The target is a bacterial HTH MarR-type domain-containing protein, with this sequence: MPVPKQKATLEAILSVRRAARAIDDIVDSACSSLGITGSQYNILRILSRAPAEGLSRSQIVAQLIEQHVDVTRAIDGLVAAGYVEREHATHDRRVVLHRITPAGRAAIEQLDPFLLRALELMGRSFTVSELETLATLCKRFLDAAAEADKLRATEQ

The starting design is an 86-residue minibinder: SKELTEEERKKEAKRNLRSFVRFFKNNAKREKSPEIKELYKESLKDLLEQAKKTGADLKVLKKIGAKLVKEVTKKRKELKKKKKSS

Co-folded model of the target and the binder:
Amino acid sequence: MPVPKQKATLEAILSVRRAARAIDDIVDSACSSLGITGSQYNILRILSRAPAEGLSRSQIVAQLIEQHVDVTRAIDGLVAAGYVEREHATHDRRVVLHRITPAGRAAIEQLDPFLLRALELMGRSFTVSELETLATLCKRFLDAAAEADKLRATEQ
Amino acid sequence: SKELTEEERKKEAKRNLRSFVRFFKNNAKREKSPEIKELYKESLKDLLEQAKKTGADLKVLKKIGAKLVKEVTKKRKELKKKKKSS
Repeated sequence: MPVPKQKATLEAILSVRRAARAIDDIVDSACSSLGITGSQYNILRILSRAPAEGLSRSQIVAQLIEQHVDVTRAIDGLVAAGYVEREHATHDRRVVLHRITPAGRAAIEQLDPFLLRALELMGRSFTVSELETLATLCKRFLDAAAEADKLRATEQ
Repeated sequence: SKELTEEERKKEAKRNLRSFVRFFKNNAKREKSPEIKELYKESLKDLLEQAKKTGADLKVLKKIGAKLVKEVTKKRKELKKKKKSS
């Protein structure tokens, strides 16, 4: 890899990491007032859009973007807090389904105005085209990171 | 039909009330701060009083429960900010 491309690649990676951490800090700060993490908030949002019967743990995992989340521990915390409830599936009692509770819905609705305002502020200085390009480029980085991780694992 | 029957509304209202009661009770038990623990206990009392006063109507319970969750969360945030500054 040419030296100028190495430098630009490193700067891009560092910039993405810094931006992501700043965004995570905003979300975590808002969620801390509810006694939950940003990951737990994401799980609540997934369940709020789910069918009335709820979702299995594997269905929740499939919809999470974050790969390092201990989903079992996160859900346990949400159940203990009263934001999520468990119920055995009607057709297969070995399957446990998770549903957002009325308290959980109230909690995420409390955060919605703040998150909408934060979204508006963060997008204010960008065009739609710039935001779409950024999303596309970040998707390409995710694919590249997954390929790099796969190659490292097979080489040693 | 699409609308809940009177029996279904009553059952759903009971489910909602139990869910909010569980929320406030569990959080009161989990909370270590005496001031915040009392906020959850006071919210539980308020919920039960309002539910009795309003006949536990489903729409009213949803509104009251959501309002109390919001108020407890706001007061909890204020108390944590005050404690941090001292």

All structures and binding outcomes here come from prediction, not from experiment.

The site includes a largely nonpolar stretch of the target, from P102 to A106, with Y83 and L34 nearby. On binder helix 1, N16, S19 and F20 rest against target P102, F20 and F23 cover A103, and F23 also meets Y83. On binder helix 3, V69 touches target A106, while K70 and T73 lie against Q110. This design is the first incumbent, the best so far, against which mutations are judged.

## Design 1: S19H and R76L

This pair is computed to be unfavorable. In the incumbent, binder S19 sits against target P102, and binder R76 hydrogen-bonds to the backbone of target S32. Leucine's side chain cannot make that bond, and histidine may crowd the proline. The variant has no reliable placement on the target, so both explanations are inferences.

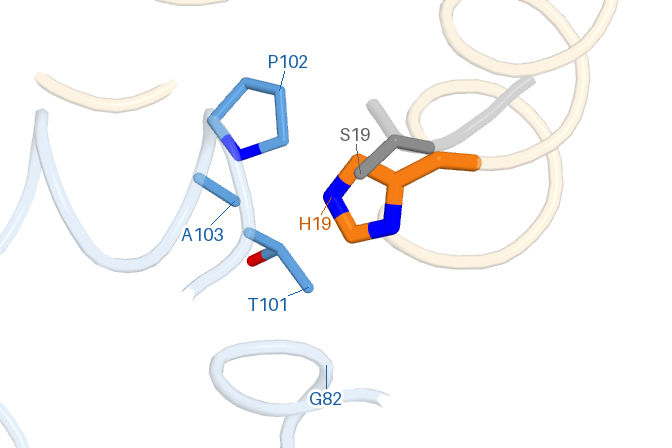
S19H beside target T101, P102 and A103, with the old side chain in gray, the new one in orange and target residues in blue. The close-ups each come from a single predicted structure, whose polar contacts are dashed; the text counts only contacts that most of the models share.

## Design 2: F23Y and V69A

The computed effect is strongly unfavorable, and no dependable complex emerges. Tyrosine adds a hydroxyl to the ring that lies against target Y83 and A103, while alanine shortens the side chain that reaches target A106. Burying an unpaired hydroxyl or opening a gap could each be costly.

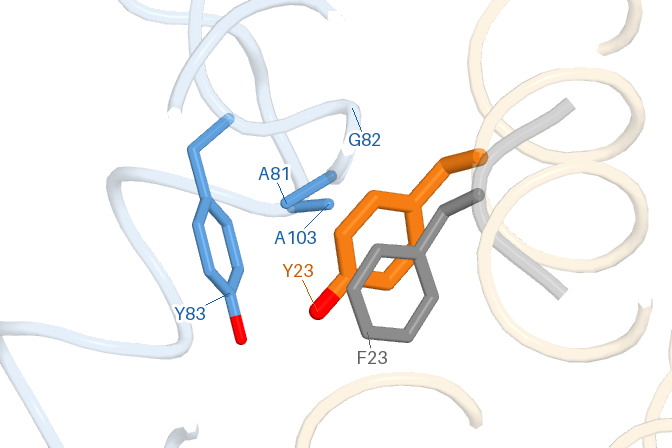
F23Y laid onto the incumbent's pose, near target Y83 and A103.

## Design 3: S19T and F23V

Together these are computed to be strongly unfavorable. Threonine adds a branch next to target P102, and valine probably cannot span Y83 and A103 as a phenyl ring does. With the binder's position uncertain, neither idea can be checked.

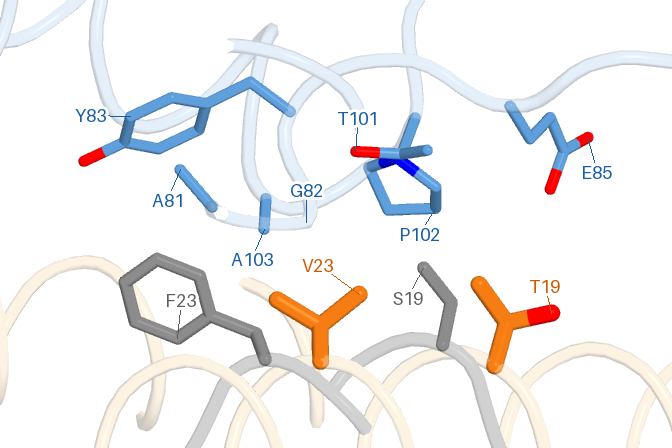
F23V and S19T on the incumbent's pose, with target Y83, P102 and A103.

## Design 4: F23Q and T73N

The result is computed to be highly unfavorable, with no clear binding mode. Binder F23 ordinarily covers target Y83 and A103, and binder T73 touches L34 and Q110. Both replacements are amides, which are costly to remove from water and may suit this nonpolar packing poorly.

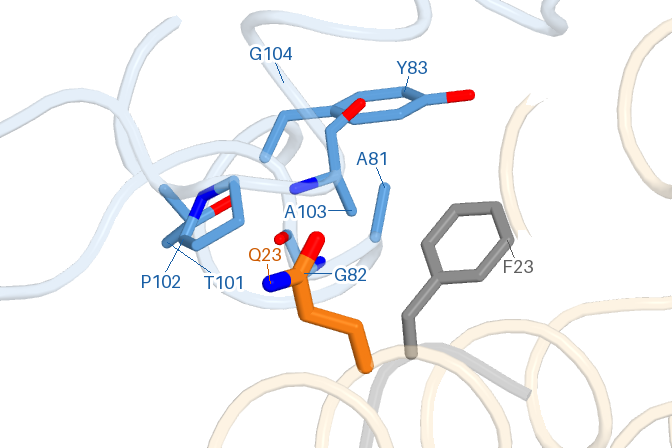
F23Q superimposed on the incumbent's pose, near target G82, Y83 and A103.

## Design 5: S19N and A66S

These mutations are computed to be about neutral. Binder N19 keeps the contact with target P102 and adds T101, while S66 only grazes A106, as alanine did. Binder K70 also gains packing against target A106 and a salt bridge to E109. Extra contacts need not improve a prediction, and the incumbent stays.

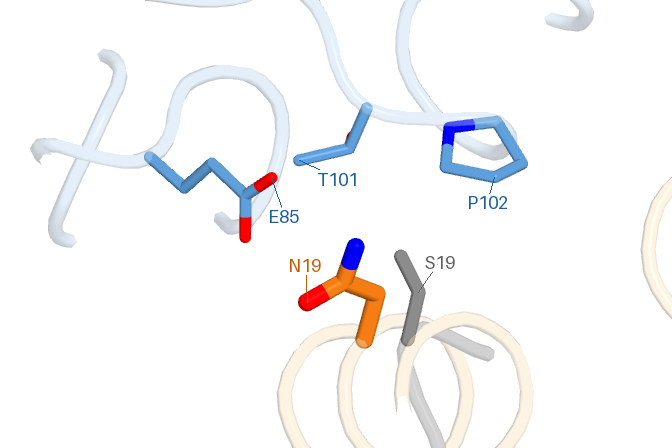
S19N alongside target E85, T101 and P102.

## Design 6: N27W and V69H

This combination is computed to be strongly unfavorable. Tryptophan replaces the small amide that hydrogen-bonds to the backbone of target A81, and histidine puts a polar ring where valine meets target A106. Either could disrupt the fit, but the prediction settles on no arrangement that would show how.

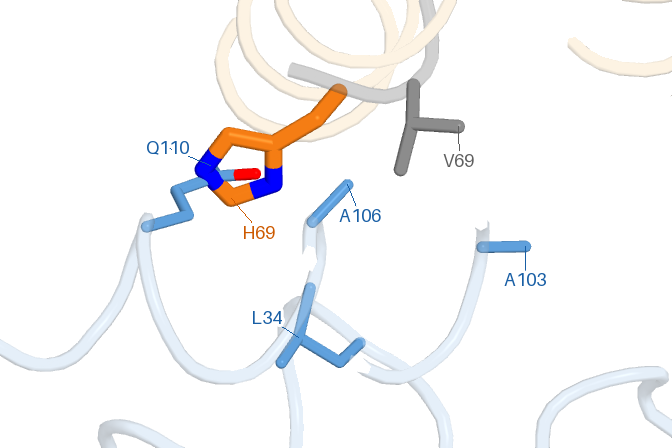
V69H laid onto the incumbent's pose, facing target L34, A103, A106 and Q110.

## Design 7: F23R and K70W

The change is computed to be very unfavorable, leaving the binder without a trustworthy position. Arginine brings charge to the spot against target Y83 and A103, where it may find no partner. Tryptophan replaces the flexible lysine along target Q110 with a broad, rigid ring.

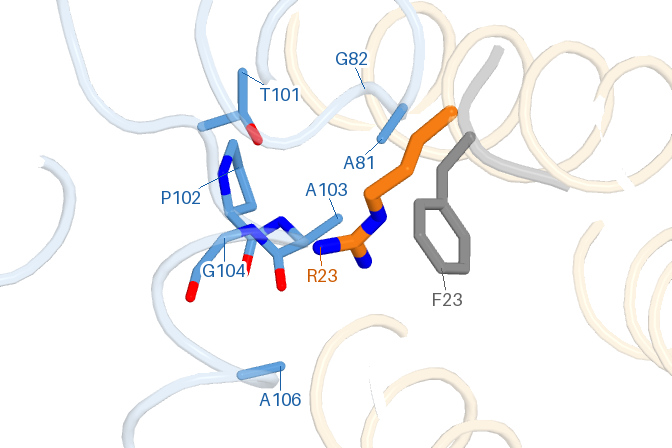
F23R on the incumbent's pose, near target G82, P102 and A103.

## Design 8: F20Q and K74R

A strongly unfavorable effect is computed, and the docking becomes uncertain. Binder F20 covers target P102 and A103, whereas binder K74 merely brushes Q110 and keeps its charge as arginine. Losing the ring is the likelier cause, although it is not tested alone.

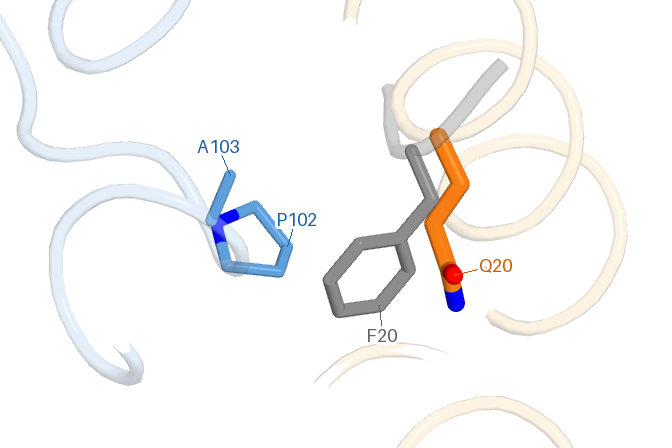
F20Q placed on the incumbent's pose, against target P102 and A103.

## Design 9: R22E and V69I

This pair is computed to be strongly favorable. Where binder V69 touched target A106, the slightly longer isoleucine packs against A103 and A107, plausibly filling the space over these small residues. On helix 1, S19 gains a hydrogen bond to the backbone of target A103, F20 reaches A106 and R15 meets P102. Binder T73 loses target L34.

Position 22 has no lasting target contact as either residue, but its charge reversal could act indirectly, so isoleucine cannot take sole credit. Both mutations carry forward in the new incumbent.

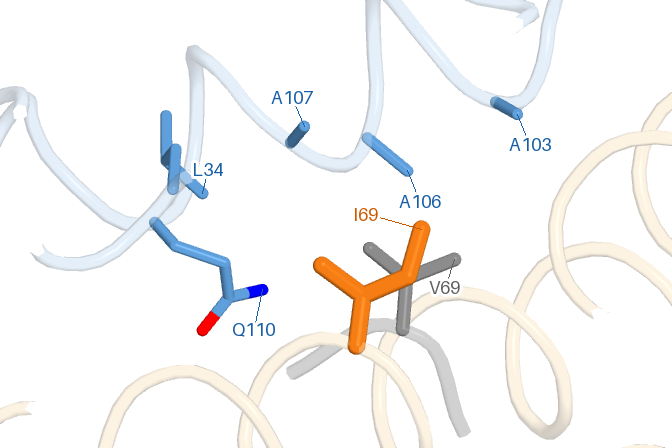
V69I among target L34, A103, A106, A107 and Q110.

## Design 10: F23V and R30Y

Against the new incumbent, these are computed to be strongly unfavorable. Binder F23 now spans target G82, Y83 and A103, and binder R30 lies along A80 and A81. Valine again removes the ring, and tyrosine gives up arginine's charge and flexibility. No credible complex is available to distinguish their effects.

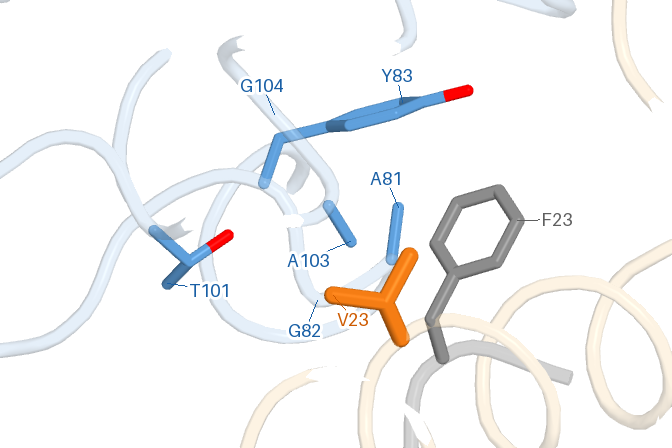
F23V laid onto the incumbent's pose, near target G82, Y83 and A103.

## Design 11: S19V and R76A

The outcome is computed to be markedly unfavorable, with the placement unresolved. Valine lacks the hydroxyl of binder S19, the residue that hydrogen-bonds to the backbone of target A103. Alanine is probably too short to replace binder R76 against target S33.

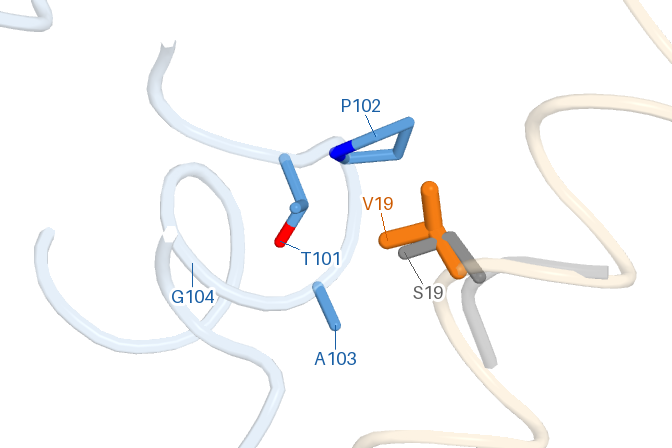
S19V on the incumbent's pose, beside target T101, P102 and A103.

## Design 12: F20M and R76Y

These substitutions are computed to be strongly unfavorable. Methionine is hydrophobic, but lacks the flat face that binder F20 offers target P102, A103 and A106. Tyrosine removes the charge beside target S33. Ring shape may matter at position 20, though an uncertain complex with two mutations cannot establish that.

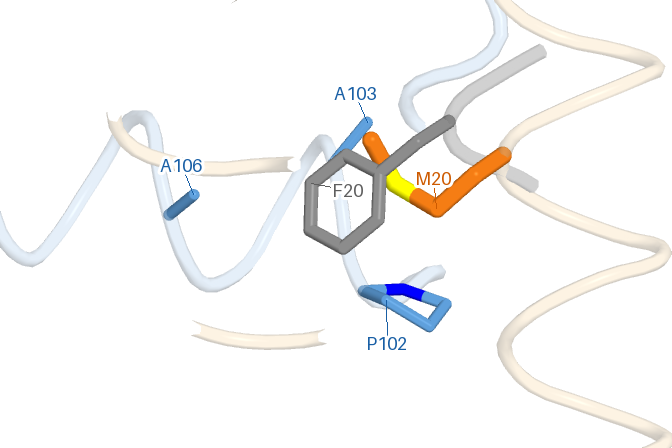
F20M near target P102, A103 and A106.

## Design 13: F20E and R76W

This variant is computed to be highly unfavorable and has no well-defined bound position. Glutamate would place a charge against the nonpolar target residues P102, A103 and A106. Tryptophan may also fit poorly where the slender arginine meets target S33.

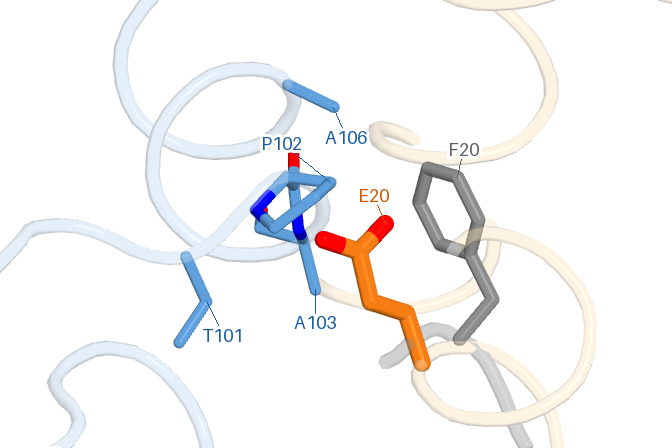
F20E superimposed on the incumbent's pose, by target P102, A103 and A106.

## Design 14: N16A and N26F

The pair is computed to be favorable. Binder A16 retains asparagine's contact with target P102. N26 had no consistent partner, but F26 packs against target G35 and A81, whose minimal side chains plausibly let a ring approach closely.

The binder also shifts. Its K11 and R15 form salt bridges with target E87, and its E12 with target R99. In exchange, R15 and S19 leave P102, and F20 leaves A106. Either mutation could drive the movement, and both carry forward in the new incumbent.

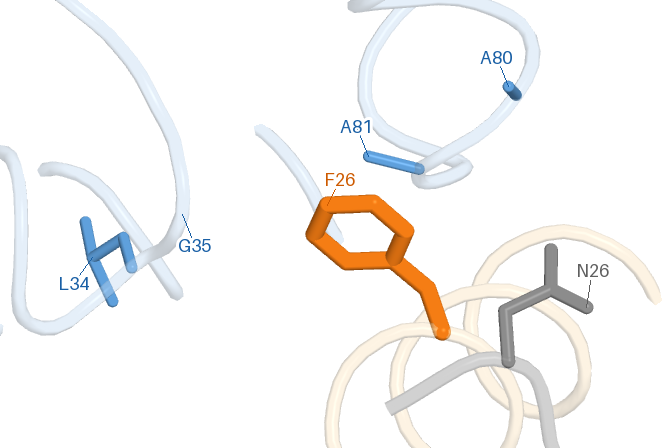
N26F near target L34, G35, A80 and A81, with the old binder laid onto the new pose.

## Design 15: F23Q and R30T

The computed effect is strongly unfavorable, and no convincing complex remains. In the shifted incumbent, binder F23 rests on target Y83, while binder R30 hydrogen-bonds to the backbone of S32 and S33 and lies across L34 and G35. Glutamine sacrifices the aromatic contact, and threonine likely falls short of those backbone groups.

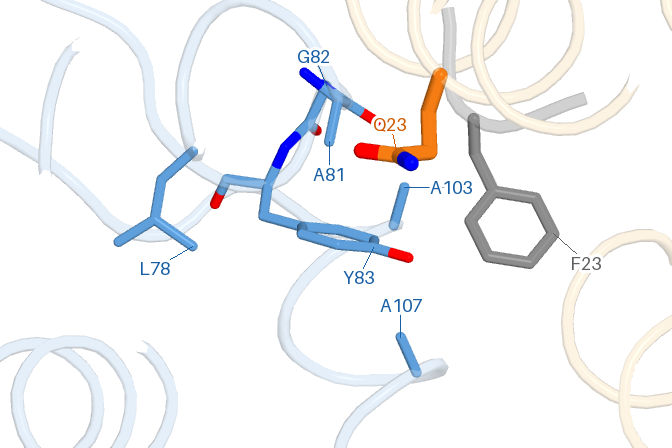
F23Q laid onto the incumbent's pose, near target A81, G82, Y83 and A103.

## Design 16: N27F and T73Y

These mutations are computed to be strongly unfavorable. In the incumbent, binder N27 only skims target S33, L34 and Y83, and binder T73 packs against Q110. Neither new ring finds a steady partner. The binder moves, losing the salt bridges to target E87 and the contact between its F26 and target G35. The added bulk may be incompatible with the earlier fit.

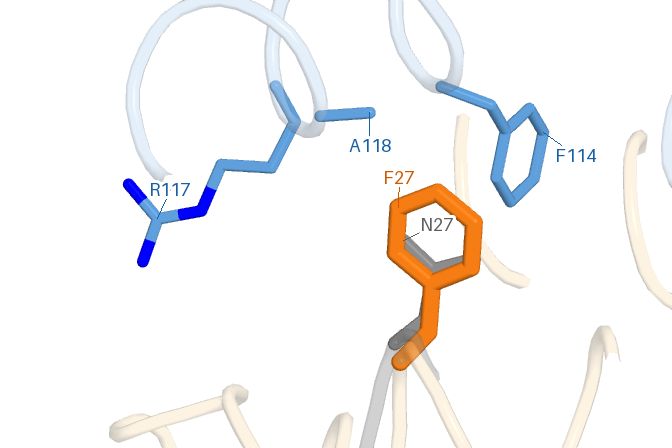
N27F with target F114, R117 and A118, the old binder laid onto the new pose.

## What the predictions favor

The best design overall is design 14, which carries N16A, R22E, N26F and V69I. It has a confidently predicted interface and is computed to be far more favorable than the start.

Its sequence is: SKELTEEERKKEAKRALRSFVEFFKFNAKREKSPEIKELYKESLKDLLEQAKKTGADLKVLKKIGAKLIKEVTKKRKELKKKKKSS

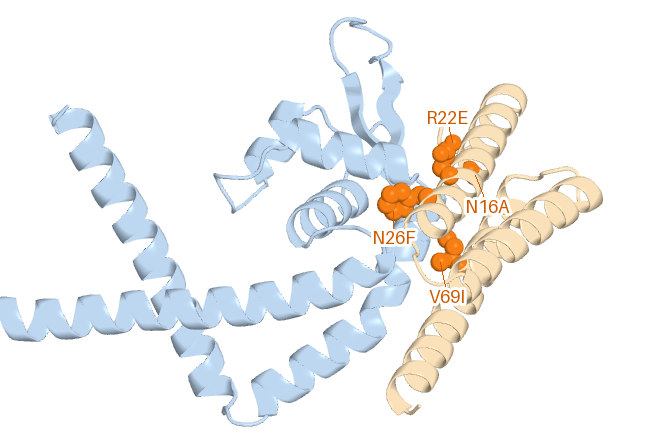
The final complex, with the target in pale blue, the binder in pale orange and side chains that differ from the start as orange spheres.

The predictions favor a nonpolar center: binder F20 over target P102 and A103, F23 against Y83, F26 over G35 and A81, and I69 against A103 and A106. Small residues fit beside this center, with binder A16 on target P102 and S19 bonding to the backbone of A103. Asparagine is also tolerated at 19, at least in the starting design.

The edges suit complementary charges and long polar side chains. Binder K11, R15 and R18 pair with the acidic target residues E85 and E87, and binder E12 pairs with target R99. Binder R30 reaches the backbone of target S32 and S33, R76 rests on S33, and K70 and T73 meet Q110.

Every design that replaces F20, F23, R30 or R76 fares worse, as do those with alanine or histidine at 69, or large rings at 27, 70 or 73. Because the mutations come in pairs, these are patterns rather than isolated effects. They argue for keeping the central phenylalanines and flanking arginines, and against putting charge in the nonpolar center or extra bulk at 27, 70 and 73.